# Tuning a minibinder, swap by swap

The target is a putative pterin-4-alpha-carbinolamine dehydratase from Alphaproteobacteria.

Target sequence: MIFSGKKCVPCDGGLLPLTKNEAESFMENIPGWDLSSDGDKISRRFEFNDFVASLEFVNCLGSLAEEEGHHPDISFGWGYARVEFITHAINGLHENDFIMAFKTNMLFKEG

Starting binder sequence: GKSYEEMKKLFIEMLEEILKKAENGESVIEIESFYLNKKGEIWIRFGKVSREEMIKKIKEKLKELQ

A model of the two together, with the target as the first chain:
């Protein structure tokens, strides 16, 4: 996979975000994720059996985000978590968003 | 799904556990903001926040939920 073993890098606000076409080309590497209609963010909903499983996933994702220095927006509840990535410094997508989505998929264990 | 009241109980329990860890000096993930909406969804944004500020925010949220 193109993102296997990659680490997030600092992104300053002087970069242009990925174009929608560039973002679309990365989507095949992160199955299950949706690209927004404007091409500025990616998201995925994960399903779990109960609240404890959802919370455990959110905690693991939080730890990963701290390690990589690139953080999602998360909503979750009983049996689900929805994860969204956008690079706020550029109001759009950066390779970091896809690296994180790939690693988030690796955290997730489908039952 | 779970009712708002059931999710409120779970949200309070989650906040109490984070507060306990933060006050004990244990490693906690930096959470800039958190809330429970009327649909029973917990929303979290990570970001820079000191341990002391997190403790203050959690205590304020717990008081609000009582």

All structures and binding changes here are computed predictions, not measurements.

## Design 1: p.Ile29Phe + p.Ile42Phe

The predicted affinity with p.Ile29Phe + p.Ile42Phe falls far below that of the starting binder, which remains the running best. Originally, the binder's loop residue Ile29 rests against target Asn59 and Gly62. Ile42, on the binder's second strand, touches target Phe51 and Phe76 and shares a backbone hydrogen bond with the latter. With both phenylalanines, the binder cannot be placed reliably. Either ring may be too bulky.

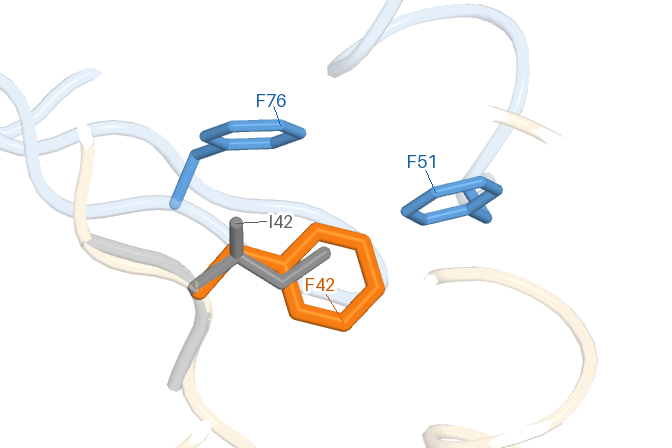
The p.Ile42Phe swap, with the old side chain in gray, the new one in orange, and target Phe51 and Phe76 in blue. Dashes in these pictures mark polar contacts in a single prediction; the text follows the consensus of the predictions, so the two can differ.

## Design 2: p.Trp43Asn

The p.Trp43Asn variant is predicted to bind more strongly and becomes the running best. On the binder's second strand, Trp43 only leans against target Ser75, whereas Asn43 forms a hydrogen bond with it. A compact amide seems a better partner for this small, polar residue than a large aromatic ring.

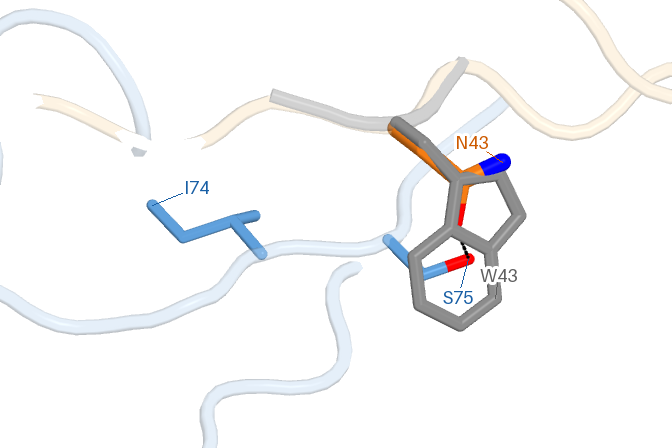
The p.Trp43Asn swap beside target Ile74 and Ser75.

## Design 3: p.Met14Trp + p.Ile29Tyr

Bottom line on p.Met14Trp + p.Ile29Tyr: poorer predicted binding, so neither swap stays. In the binder's first helix, Trp14 touches target Leu55 as methionine does. Binder Tyr29 keeps the contacts with target Asn59 and Gly62 and adds a hydrogen bond to Asn59, while binder Glu30 comes to rest against target Glu66. Pressing two negative side chains together could offset the new bond.

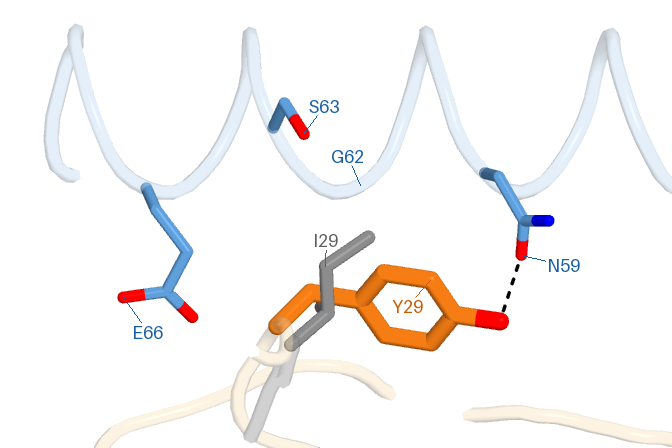
The p.Ile29Tyr swap with target Asn59, Gly62, Ser63 and Glu66.

## Design 4: p.Lys2Ala + p.Lys39Glu

Next is p.Lys2Ala + p.Lys39Glu, and the predicted call is enhanced binding. Both loop swaps carry forward. Binder residue 2 touches target Trp78 before and after, and residue 39 has no lasting target contact either way. The visible gain is at binder Glu41, which now meets target Tyr80 and hydrogen-bonds to it. The benefit may therefore be indirect, and neither swap can claim it alone.

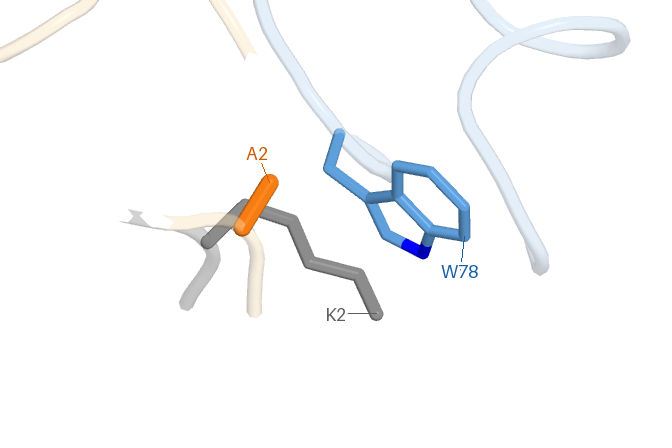
The p.Lys2Ala swap next to target Trp78.

## Design 5: p.Glu41Tyr + p.Ile44Pro

In a word, the prediction for p.Glu41Tyr + p.Ile44Pro is worse, and by a long way. No dependable complex emerges, and the running best stands. The swaps replace two binder strand residues: Glu41, the partner of target Tyr80, and Ile44, which touches target Phe76 and pairs its backbone with target Ile74. Proline lacks a backbone amide hydrogen and fits strands poorly, so it plausibly disrupts that pairing, though the tyrosine may contribute.

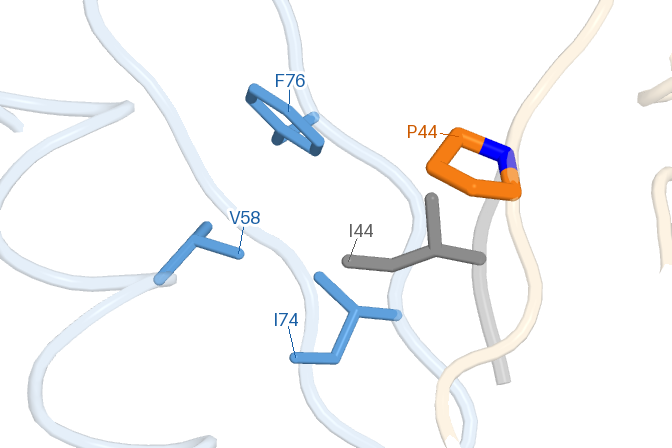
The p.Ile44Pro swap, overlaid on the earlier design's pose, with target Val58, Ile74 and Phe76.

## Design 6: p.Glu30Phe + p.Ile42Phe

The modelled affinity with p.Glu30Phe + p.Ile42Phe trails far behind that of the running best. Removing the binder's loop residue Glu30 might ease repulsion from target Glu66, yet the binder's placement becomes uncertain. As in design 1, phenylalanine replaces binder Ile42, suggesting limited room beside target Phe51 and Phe76, although neither design isolates that swap.

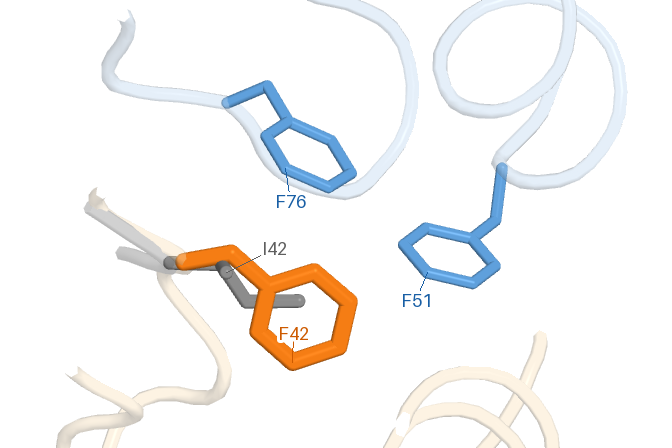
The p.Ile42Phe swap alongside target Phe51 and Phe76.

## Design 7: p.Ala2Tyr + p.Arg45Phe

The p.Ala2Tyr + p.Arg45Phe variant is expected to bind much less strongly and is dropped. In the running best, binder Ala2 touches target Trp78. Arg45, on the binder's strand, forms a salt bridge with target Asp73 and both touches and hydrogen-bonds to target His88. Phenylalanine can supply neither polar interaction, a likely cost. Without a trustworthy bound structure, the tyrosine's part is unclear.

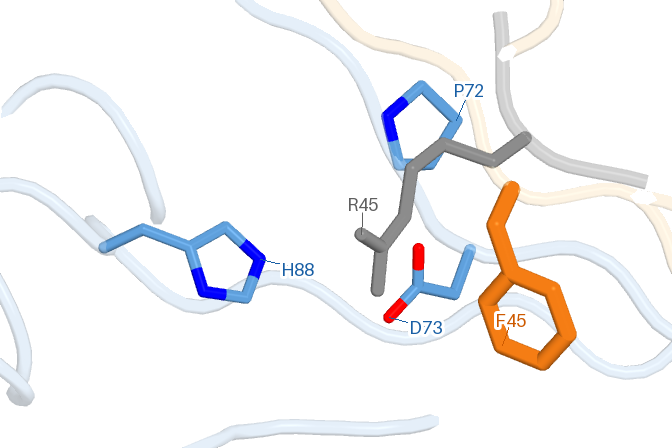
The p.Arg45Phe swap with target Pro72, Asp73 and His88.

## Design 8: p.Ile29Tyr

Bottom line on p.Ile29Tyr alone: poorer computed binding, leaving the running best unchanged. Binder Ile29 lies against Asn59, Gly62 and Ser63 of a target helix. Tyrosine gains a hydrogen bond to Asn59 and keeps Gly62, but loses Ser63. An aliphatic side chain may fit this surface better, and an extra hydrogen bond does not guarantee a gain.

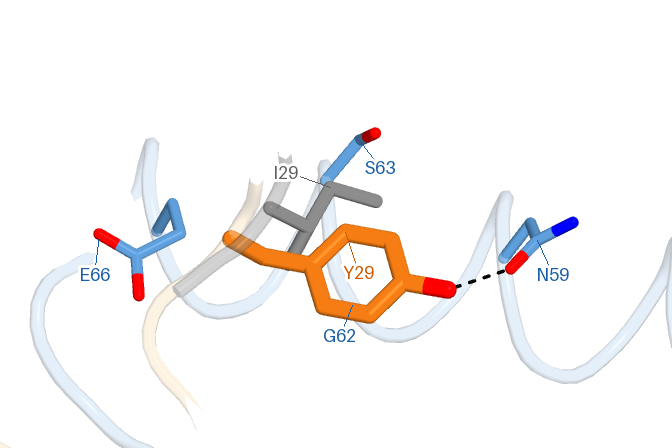
The p.Ile29Tyr swap near target Asn59, Gly62, Ser63 and Glu66.

## Design 9: p.Ala2Pro + p.Ile29Leu

For p.Ala2Pro + p.Ile29Leu, the predicted call is enhanced binding, making this the running best. Binder Pro2 still meets target Trp78, and binder Leu29 retains target Asn59, Gly62 and Ser63. Proline often stacks well against aromatic rings, and leucine offers a different shape at the same size, but the unchanged contacts do not explain the gain.

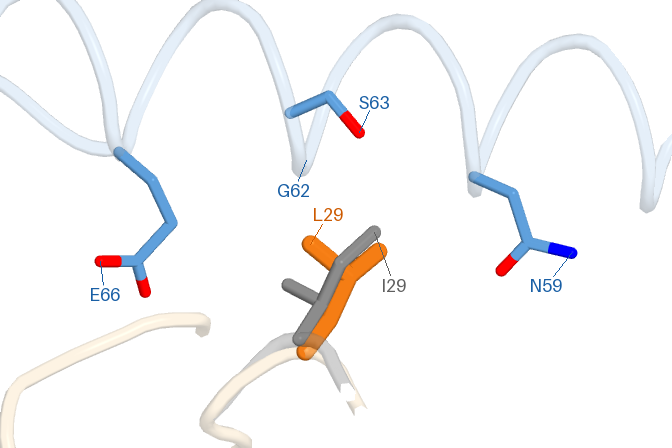
The p.Ile29Leu swap with target Asn59, Gly62, Ser63 and Glu66.

## Design 10: p.Leu29Met + p.Asn43Trp

Summed up in a word, p.Leu29Met + p.Asn43Trp is predicted to be worse, and is set aside. Binder Met29 loses touch with target Ser63, and restoring binder Trp43 sacrifices the hydrogen bond to target Ser75. Elsewhere, binder Glu41 loses its hydrogen bond to target Tyr80, and binder Phe46 leaves target Val58. Reversing design 2 probably accounts for some of the decline.

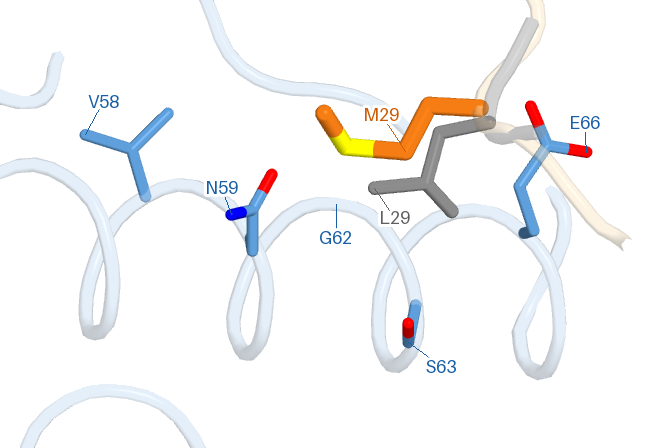
The p.Leu29Met swap among target Val58, Asn59, Gly62, Ser63 and Glu66.

## Design 11: p.Leu10Ile + p.Asn43Lys

The computed affinity with p.Leu10Ile + p.Asn43Lys is far below that of the running best. Locally, little changes: the binder's helix residue 10 still touches target Phe51 and Trp78, and binder Lys43 keeps the hydrogen bond to target Ser75. However, binder Met7, Met14 and Leu29 lose contact with target Gly77, Leu55 and Ser63, respectively. Isoleucine's branching near the backbone might shift the helix, or the long, charged lysine might unsettle the fit.

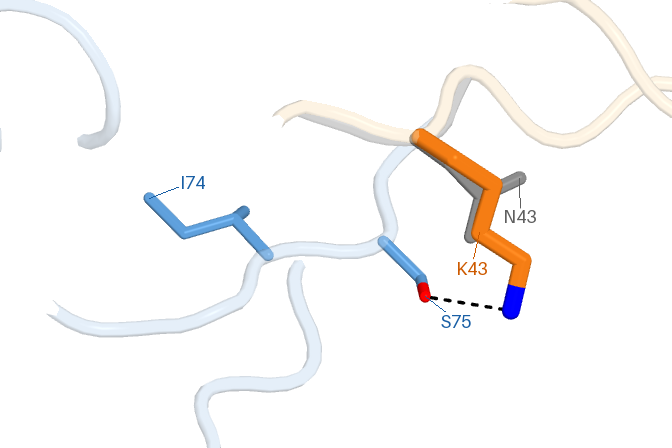
The p.Asn43Lys swap beside target Ile74 and Ser75.

## Design 12: p.Phe46Tyr + p.Gly47Asn

Bottom line on p.Phe46Tyr + p.Gly47Asn: much poorer predicted binding, so both are discarded. At the end of the binder's strand, Tyr46 keeps target Gly62, His71 and Ile74 but trades Val58 for Pro72. In the following loop, binder Gly47 grazes target His71, whereas Asn47 finds no consistent partner. The added hydroxyl may suit this largely nonpolar patch poorly, or the loop may need glycine's flexibility.

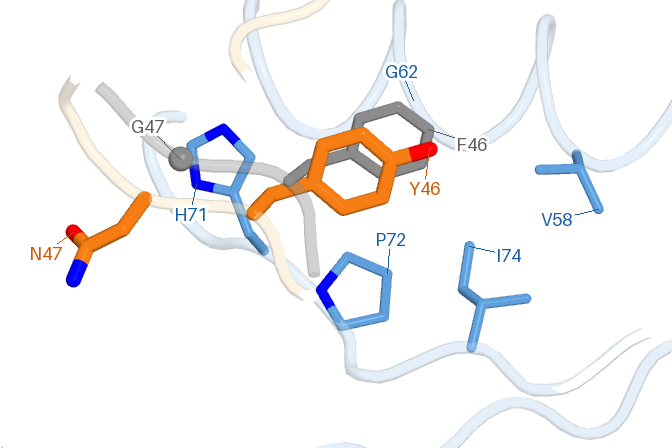
The p.Phe46Tyr + p.Gly47Asn swaps with target Val58, Gly62, His71, Pro72 and Ile74.

## Design 13: p.Glu41Asp + p.Ile42Ala

Turning to p.Glu41Asp + p.Ile42Ala, the predicted call is sharply reduced binding. The running best holds. Both swaps shorten side chains on the binder's strand, and no convincing bound arrangement appears. Aspartate keeps the charge but may not reach target Tyr80, while alanine offers little hydrophobic surface to target Phe51 and Phe76. Either loss could be responsible.

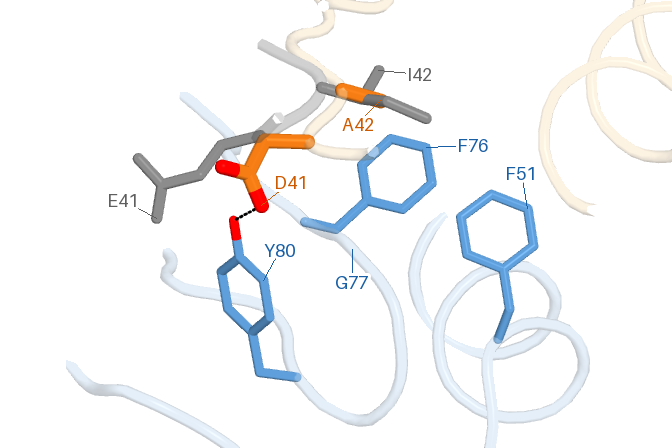
The p.Glu41Asp + p.Ile42Ala swaps with target Phe51, Phe76, Gly77 and Tyr80.

## Design 14: p.Phe46Ile + p.Lys48Pro

The one-word prediction for p.Phe46Ile + p.Lys48Pro is better, and both swaps join the running best. Binder Ile46 gives up target Val58 and Gly62, keeps His71 and Ile74, and gains contact and a backbone hydrogen bond with Pro72. In the binder's loop, Pro48 rests on target His71 where lysine has no stable partner, and the Gly47 backbone hydrogen-bonds to that histidine. Binder Leu29 loses its hold on the target helix, so the longer strand pairing and new loop contacts appear to outweigh that loss.

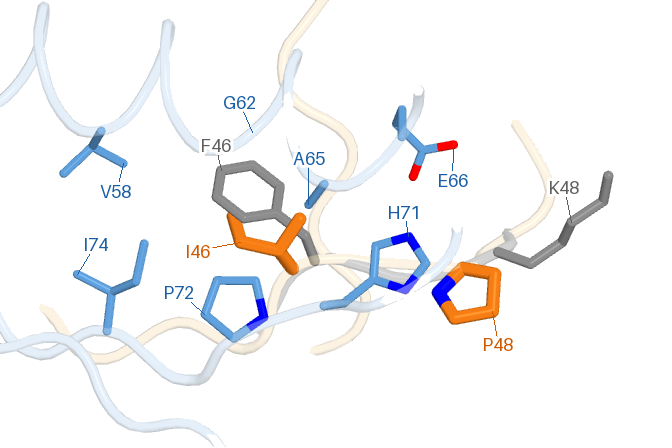
The p.Phe46Ile + p.Lys48Pro swaps near target Val58, Gly62, His71, Pro72 and Ile74.

## Design 15: p.Ile18Thr + p.Ile46Ala

The expected affinity with p.Ile18Thr + p.Ile46Ala trails that of the running best. Binder helix residue 18 has no regular target contact in either form. Binder Ala46 keeps its contact and backbone bond with target Pro72 but no longer reaches His71 or Ile74. Binder Gly47 also loses its bond to target His71, although binder Leu29 regains target Gly62. Lost packing is a plausible cause, but threonine could also affect the binder's fold.

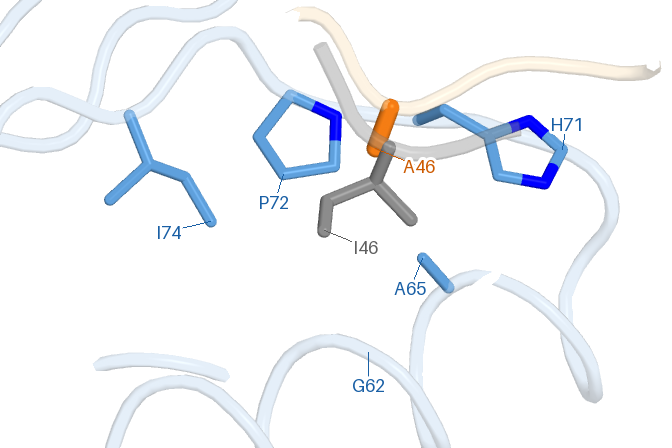
The p.Ile46Ala swap with target Gly62, Ala65, His71, Pro72 and Ile74.

## Design 16: p.Ile46Ala

The p.Ile46Ala variant is predicted to bind less strongly and is not kept. Binder Ala46 touches target His71 and Pro72 and preserves the backbone bond, but loses target Ile74. Binder Arg45 also loses its close packing against target Asp73. With the swap isolated, backbone pairing alone looks insufficient: isoleucine's hydrophobic bulk seems to matter too.

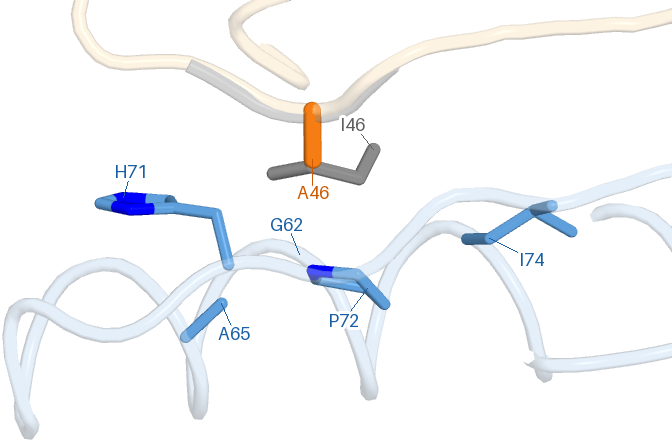
The p.Ile46Ala swap beside target Gly62, Ala65, His71, Pro72 and Ile74.

## What this target wants from a binder

Design 14 is the overall best, with a confidently modelled interface and far better predicted binding than the start. It carries p.Lys2Pro + p.Ile29Leu + p.Lys39Glu + p.Trp43Asn + p.Phe46Ile + p.Lys48Pro.

Final binder sequence: GPSYEEMKKLFIEMLEEILKKAENGESVLEIESFYLNKEGEINIRIGPVSREEMIKKIKEKLKELQ

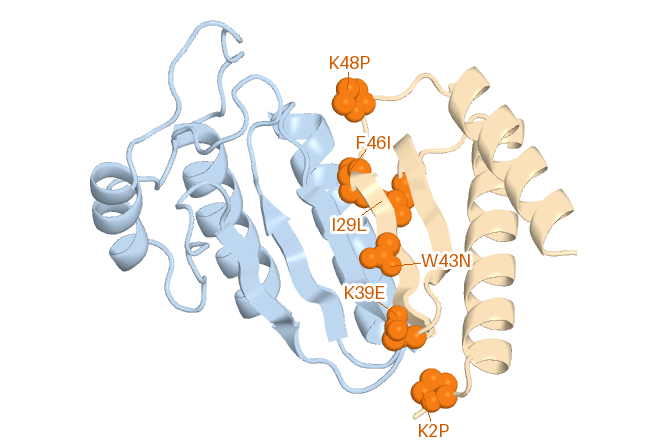
The final complex, with the target in pale blue, the binder in pale orange, and side chains that differ from the start as orange spheres.

The predictions favor a binder strand that pairs with the target's own. Isoleucines at binder positions 42, 44 and 46 make backbone hydrogen bonds to target Phe76, Ile74 and Pro72, respectively, while covering hydrophobic surface. Polar binder residues alternate with them: Glu41 hydrogen-bonds to target Tyr80 and forms a salt bridge with target Arg82, compact Asn43 meets target Ser75, and positive Arg45 engages target Asp73 and His88.

Around that strand, the favored design uses nonpolar side chains. Binder Met7, Leu10 and Met14 cover target Phe51, Trp78 and Leu55, and binder Pro2 also meets Trp78. At the strand's far end, binder Gly47 and Pro48 hold target His71.

Single swaps argue against tyrosine at binder position 29, tryptophan at 43 and alanine at 46. Paired swaps, where blame is less certain, argue against putting proline within the binder's strand, resizing Ile42, or replacing Leu10, Glu41, Asn43, Arg45 or Gly47. Above all, the predictions favor unbroken strand pairing, supported by side chains sized to fit their partners.